Substitutions in a minibinder designed against a BrnT family toxin

The target is a bacterial toxin of the BrnT family.

Target sequence: MANLRWTWNDDKNKTNKLKHGLGFETAKLVFNDPLADSRRDPFPNEERWQTVSLAGYVIIFVVHTSPEYESENGEIIGRIISARKATKYERRAYEEGHF

Starting minibinder: EEEEEERVYERLLAREERDFDRVLELARSDPAMQRVAELALNRRAREVEQAGRPTLLAIHQIGLAVEMLEAMAQ

Folding the sequences together gives this model.
Amino acid sequence: MANLRWTWNDDKNKTNKLKHGLGFETAKLVFNDPLADSRRDPFPNEERWQTVSLAGYVIIFVVHTSPEYESENGEIIGRIISARKATKYERRAYEEGHF
Amino acid sequence: EEEEEERVYERLLAREERDFDRVLELARSDPAMQRVAELALNRRAREVEQAGRPTLLAIHQIGLAVEMLEAMAQ
């Protein structure tokens, strides 16, 4: 597949680390999990998704955009908006495959 | 530009369809792989329902699933 790349706002990453103890550098690893599961985020005006996935030994919940192809550089680019540890209900949904 | 984007999407979708068929083929021969196939089937169905077509992320993820299953089948 064309290069899938993840971007983010650096101030949002900093805030996310302070609030949740989790950097977006770590959060992007969820997109290497073949068992990650996603559902549409209700945010209006931009197509966003919620993904639950295993990152190392911890299941995390990430809000991100739908990646899009950029013809100018031939890349597929998505944006990470927030990331946190999954709740127990979200972890169960990941483990049972019904997110 | 928009025509190029749609051509790229169609090429990636064709690969996704082949990858999905490969997942089903691998799972048919090994019960341990059936769980991965069920997750992929359910995820694809939900994404099509919610987005109208597979997202580029979903296309990427089914390729990862094929790689995982083929490694298991060695």

All structures and outcomes described here are computational predictions, and none has been measured.

1. The first candidate carries E4T, R35Q and R46L. In the starting binder, E4 (helix 1) hydrogen-bonds to target Y69, while in helix 2, R35 bonds to the backbone of target E95 and E96 and R46 forms a salt bridge with target D37. The candidate underperforms in silico by a wide margin. T4 and L46 have no lasting partner, and Q35 only grazes E95. Removing arginines that face acidic residues is a plausible cause, but the substitutions cannot be separated.

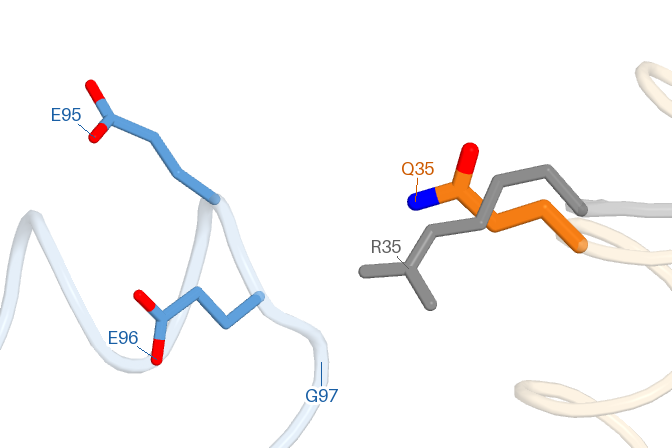
R35Q near target E95, E96 and G97, with the old side chain in gray, the new one in orange and target residues in blue. Dashes in these pictures mark polar contacts in a single prediction; the discussion ignores those that don't recur across predictions.

2. V8I, R44V and L56N are applied to the starting design. V8 lies against target Y69, R44 makes no regular target contact, and L56 (helix 3) rests on target E68 and I76. The model rates this candidate more likely to bind, and it becomes the parent, the design on which further substitutions are made. I8 stays on Y69. N56 retains I76 and adds a hydrogen bond to the backbone of target P67, which leucine's side chain cannot make. Binder R43 also gains a salt bridge with target D37. Either gain could contribute.

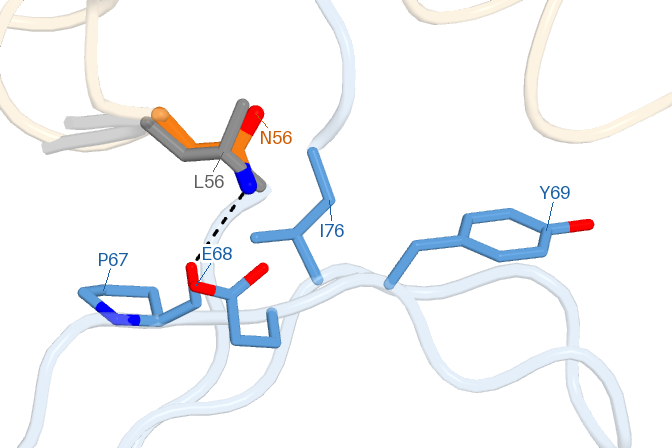
L56N beside target P67, E68, Y69 and I76.

3. L12V, E47D and A51R alter a leucine that skims target M1 and I76 and two helix 2 residues that lie against target W49. Together they are predicted to be highly damaging. R51 forms a salt bridge with the target's own E47, but D47 scarcely reaches W49, and V12 meets target Y69 while binder E5 and I8 lose it. The new charge pair probably cannot repay the poorer cover of these aromatic rings.

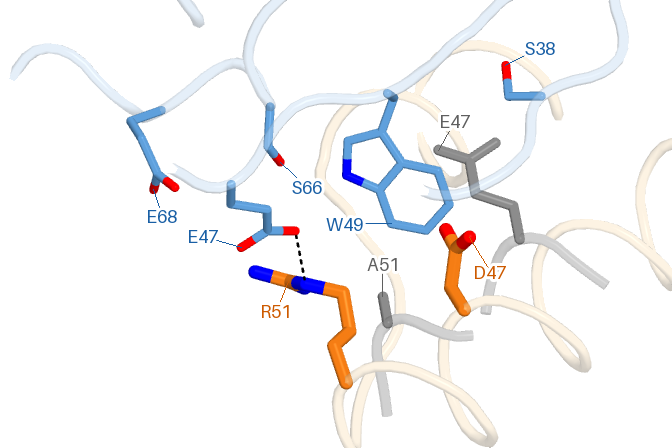
A51R and E47D with target S38, E47, W49, S66 and E68.

4. Q61E changes a helix 3 glutamine that hydrogen-bonds to the backbone of target A36. The candidate is far less likely to bind, by the model, which cannot place it reliably on the target. Glutamate has nearly the same shape but cannot donate a hydrogen bond, and it would bring a negative charge near target D33. Both effects are plausible explanations.

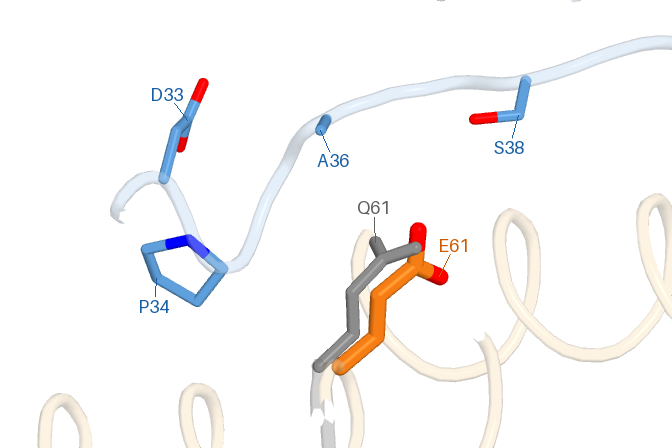
Q61E, overlaid on the parent's pose, near target D33, P34, A36 and S38.

5. The next candidate combines E5R, R15K, R35Q and A51I. In the parent, E5 contacts target Y69, R15 contacts M1, R35 brushes E95 and A51 sits against W49. Predicted binding is much weaker. R5 bonds to the Y69 backbone and I51 stays on W49, but K15 and Q35 are disengaged, and binder R43 loses its hold on target L35 and D37. The bulkier isoleucine may displace helix 2, although no single substitution can be blamed.

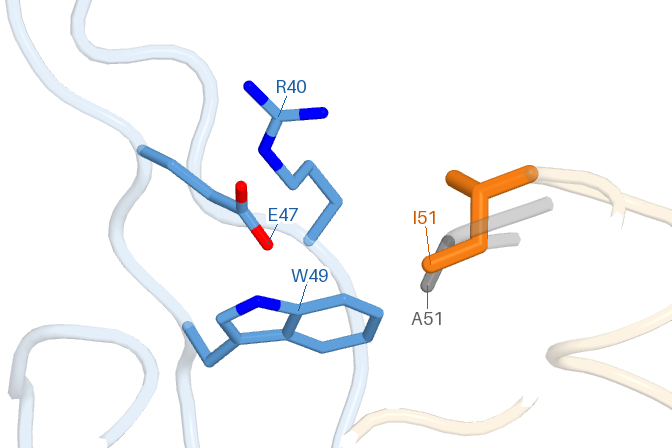
A51I among target R40, E47 and W49.

6. L39Q replaces a helix 2 leucine in marginal contact with target L35 and G97. The substitution is predicted to be very damaging in this parent. Q39 itself lies against L35, but binder R43 and R46 lose their backbone bonds to target Y94 and G97, respectively. The cost may therefore be indirect, arising from how the neighboring arginines meet the target's C-terminal segment.

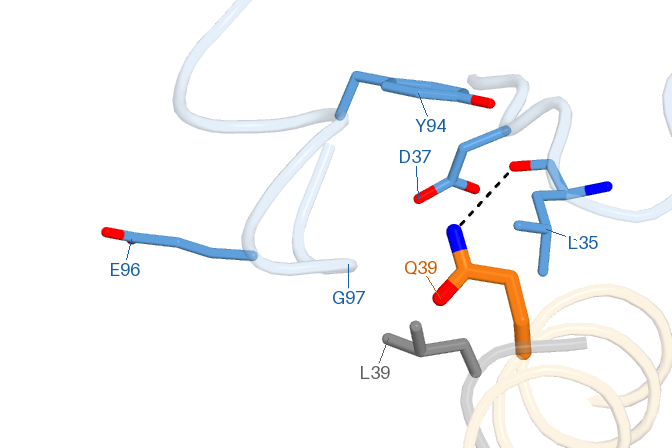
L39Q with target L35, D37, Y94, E96 and G97.

7. R15Q, N56F and Q61F remove, in turn, a side chain touching target M1 and the amides bonded to the backbone of target P67 and A36. This candidate underperforms the parent in silico. F56 spreads across target P67, E68, Y69 and I76, and F61 meets F31 and A36. However, neither ring can replace the backbone bonds, Q15 finds no partner, and binder R53 loses its salt bridge to E68. Added nonpolar surface seems not to compensate for these polar losses.

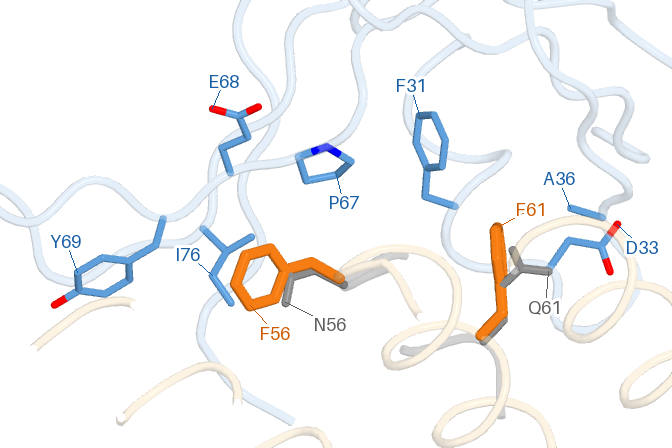
N56F and Q61F with target F31, D33, A36, P67, E68, Y69 and I76.

8. I59L exchanges a helix 3 residue that only skims target M1 for its isomer. The candidate is predicted to bind more weakly. L59 has no persistent target contact, binder E5 leaves target Y69, and binder R53 loses a bond to target S66. These small changes do not clearly explain the result; altered packing within the binder is one possibility.

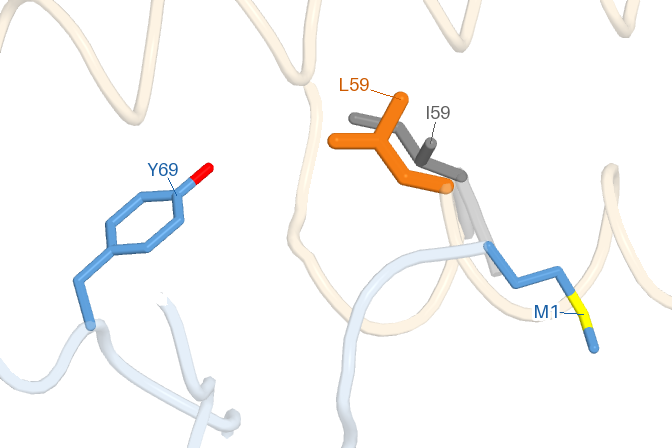
I59L near target M1 and Y69.

9. L39A truncates the leucine that brushes target L35 and G97. By the model, binding becomes much less likely. A39 keeps a faint contact with L35, while binder R43 loses its salt bridge to target D37 and its backbone bonds to L35 and Y94, gaining one to A36 instead. As with candidate 6, the result suggests that L39 helps position R43 in this parent.

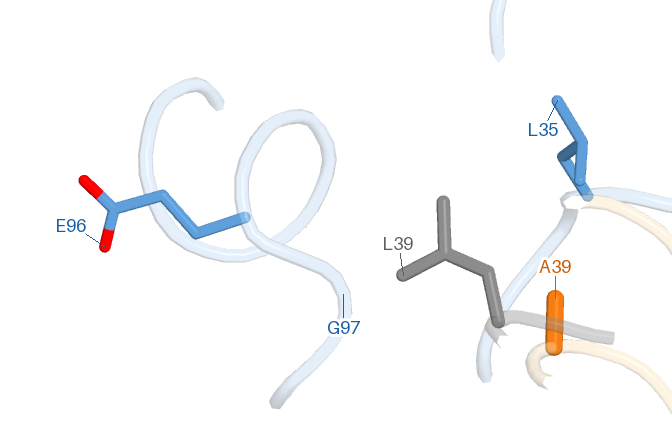
L39A beside target L35, E96 and G97.

10. R15E, L39F and R53I are made together. R15 touches target M1, L39 lies at the edge of L35 and G97, and R53, in the loop before helix 3, pairs with target E47 and E68 and bonds to S66. The candidate underperforms severely in silico, and its position on the target is uncertain. Losing the arginine between acidic residues is a reasonable suspect, but the charge reversal at 15 and the larger ring at 39 may also matter.

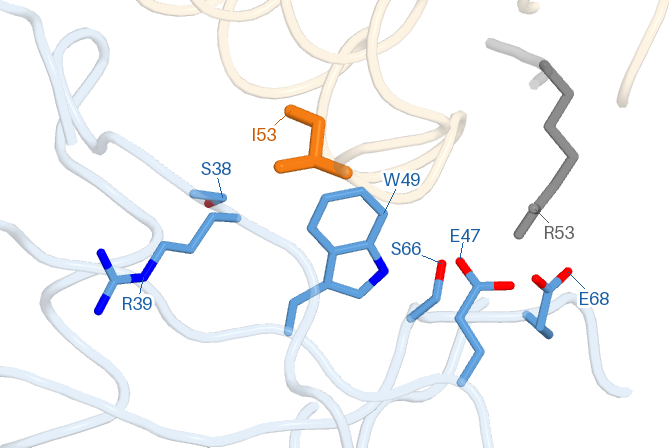
R53I, overlaid on the parent's pose, with target S38, R39, E47, W49, S66 and E68.

11. Q50I alters a helix 2 glutamine that lies along target R39 and W49 and hydrogen-bonds to the backbone of R40. Much weaker binding is predicted. I50 retains only W49, and binder R46 loses its bond to target G97. The exposed backbone of this target strand appears to need a long polar side chain, a role isoleucine cannot fill.

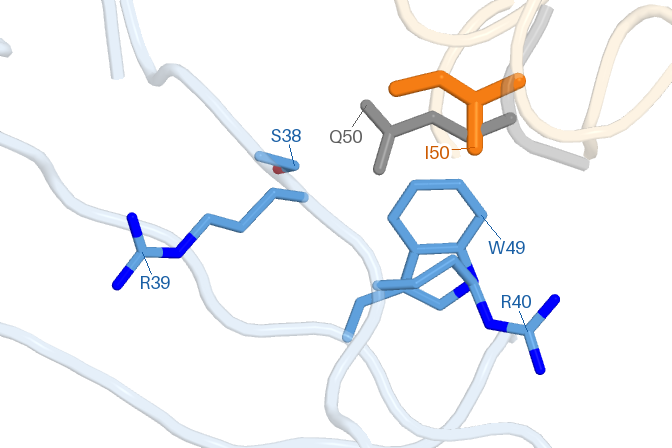
Q50I against target S38, R39, R40 and W49.

12. M68L modifies a helix 3 residue resting on target P34. It is predicted to be tolerated, with essentially no change, and is not carried forward. Leucine makes the same contact, suggesting that either nonpolar side chain can cover the proline.

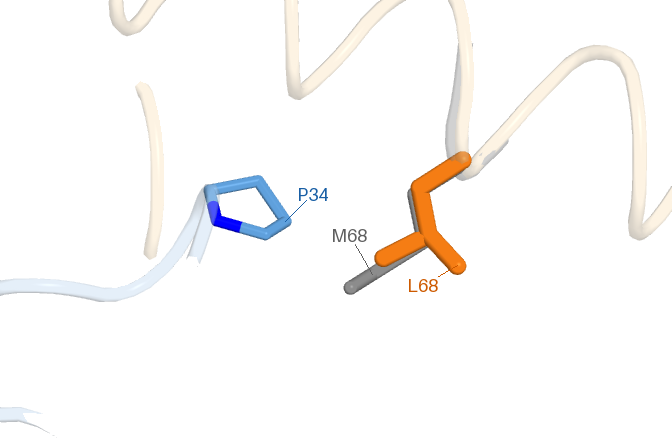
M68L next to target P34.

13. This candidate carries E5M, R43Q and R46K. E5 lies against target Y69, and both arginines form salt bridges with target D37, with R43 also bonding to the backbone of L35 and Y94 and R46 to that of G97. The combination is predicted to be strongly damaging. M5 contacts target Y69 and S71, and K46 keeps its salt bridge while bonding to the backbone of S38 and F99. Q43 still touches D37 but has neither the charge pair nor the backbone bonds, making it the likeliest cause, though it is not tested alone.

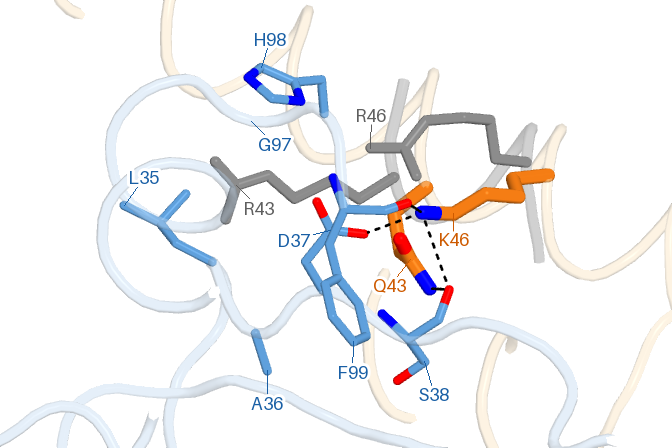
R43Q and R46K with target L35, A36, D37, S38, G97, H98 and F99.

14. E47L replaces the binder glutamate lying against target W49. The candidate outperforms the parent in silico and takes its place. L47 contacts both W49 and target S38, and binder Q50 gains a bond to the S38 backbone. Leucine probably suits the indole ring better because it offers nonpolar surface without burying a charge. Binder R53 loses its bond to target S66, so that bond appears dispensable.

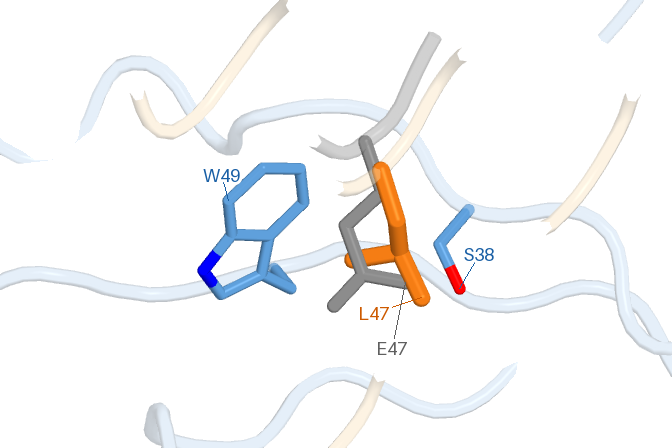
E47L beside target S38 and W49.

15. L12N, E16L, E38S and I59V span all three helices. L12 grazes target I76, and the other positions have no regular target contact. The set is predicted to be advantageous and defines the new parent. Of the new residues, only V59 reaches the target, brushing M1, while binder R11 now lies against and hydrogen-bonds to target Y69 as binder E5 leaves it. Direct contacts explain little here, and the benefit may come from how the helices settle together.

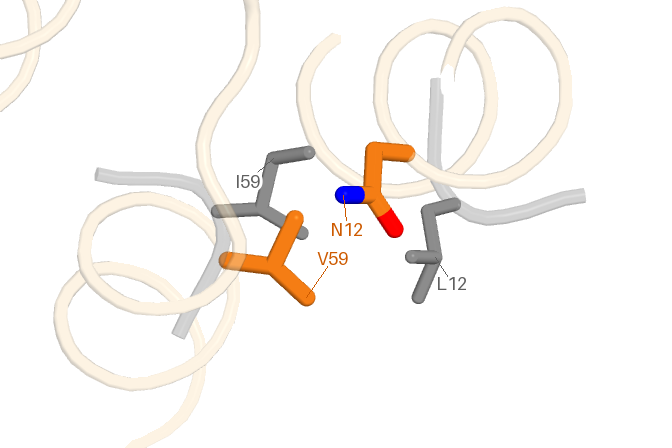
L12N and I59V, with the earlier binder overlaid on the candidate's pose and no target residue near enough to draw.

16. L47V, Q50M and L57G change the leucine on target S38 and W49, the glutamine bonded to the backbone of S38 and R40, and a helix 3 leucine on target P67. The model finds this candidate far less likely to bind and gives it no dependable placement. Valine shortens the reach toward W49, methionine lacks the amide, and glycine removes a side chain while tending to destabilize helices. Any of these could contribute.

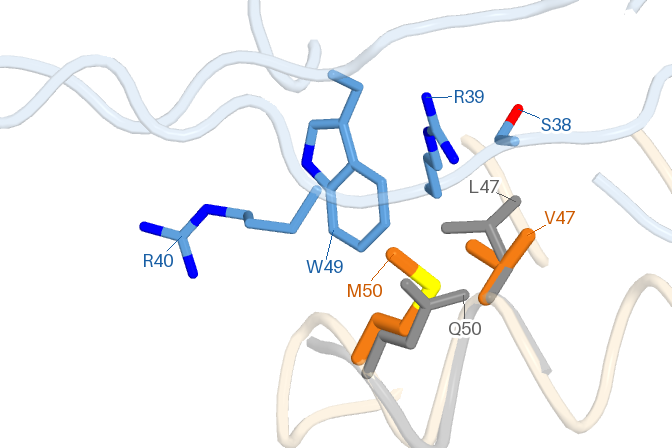
Q50M and L47V, overlaid on the parent's pose, with target S38, R39, R40 and W49.

17. L39Q is now made in the current parent, where L39 lies against target L35. It is predicted to be tolerated, performing about as well as the parent, and is not retained. Q39 lightly contacts target L35 and E95, and binder R43 loses its D37 salt bridge while gaining contact with L35. The contrast with candidate 6 shows that the effect depends on the surrounding sequence. The substitutions adopted since then may make the interface less reliant on this region.

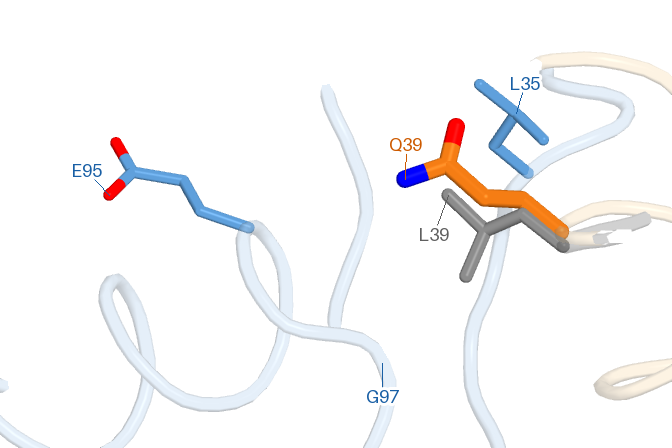
L39Q near target L35, E95 and G97.

18. R15E, N56D and L64F are combined. R15 skims target Y69, and L64 rests on target N32 and P34. N56 bonds to target E68 and the P67 backbone and touches Y69 and I76. The candidate is predicted to bind far more weakly. F64 preserves the leucine's contacts and E15 has none, while D56 keeps only I76. Binder R11 also loses Y69, and binder R53 loses E68. Aspartate cannot donate the amide's hydrogen bonds and would repel E68, which makes N56D a probable, but unproven, cause.

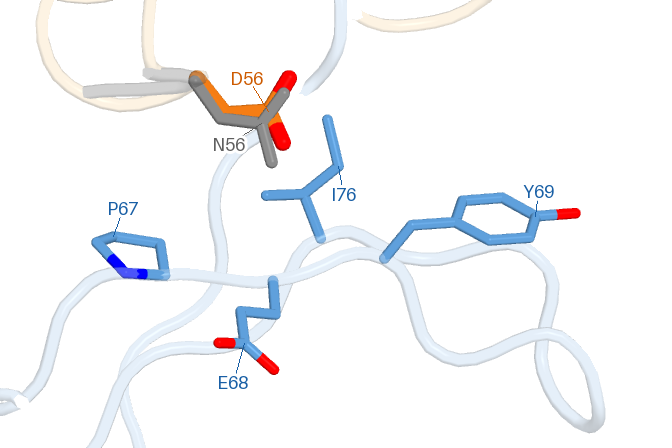
N56D with target P67, E68, Y69 and I76.

The best design is candidate 15, which carries V8I, L12N, E16L, E38S, R44V, E47L, L56N and I59V. It far outperforms the starting design in silico, and its interface is predicted with confidence.

Final sequence: EEEEEERIYERNLARLERDFDRVLELARSDPAMQRVASLALNRVARLVEQAGRPTNLAVHQIGLAVEMLEAMAQ

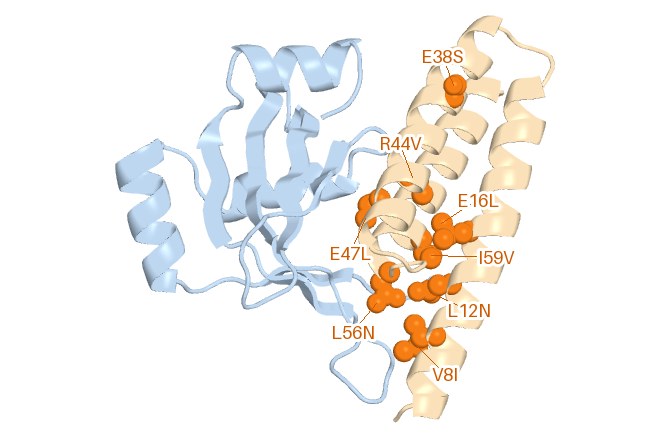
The final complex, with the target in pale blue, the binder in pale orange and side chains that differ from the start as orange spheres.

Against this target, the predictions favor positive side chains facing acidic residues. Binder R43 and R46 pair with target D37 and bond to the backbone of the C-terminal segment, while binder R53 pairs with target E47 and E68. They also favor neutral amides facing exposed backbone: binder Q50 at target S38 and R40, N56 at P67, and Q61 at P34 and A36. Single substitutions support this directly at positions 50 and 61, whereas the evidence for N56 and the arginines comes from combinations.

Nonpolar side chains of moderate size complete the modeled interface. Binder L47, alongside the small A51, covers target W49 and is the only gain traced to one substitution. Binder L57 meets target P67, and L64 and M68 meet P34, with leucine serving equally at 68. Binder I8 and R11 engage target Y69, and H60 contacts target L4 and the F31 backbone.

The predictions argue against replacing the amides with acidic or purely nonpolar residues, removing the interface arginines, or enlarging A51. They also call for care at lightly engaged binder positions such as 39 and 59, where a small change can weaken predicted binding and where, at least for 39, the effect depends on the rest of the sequence.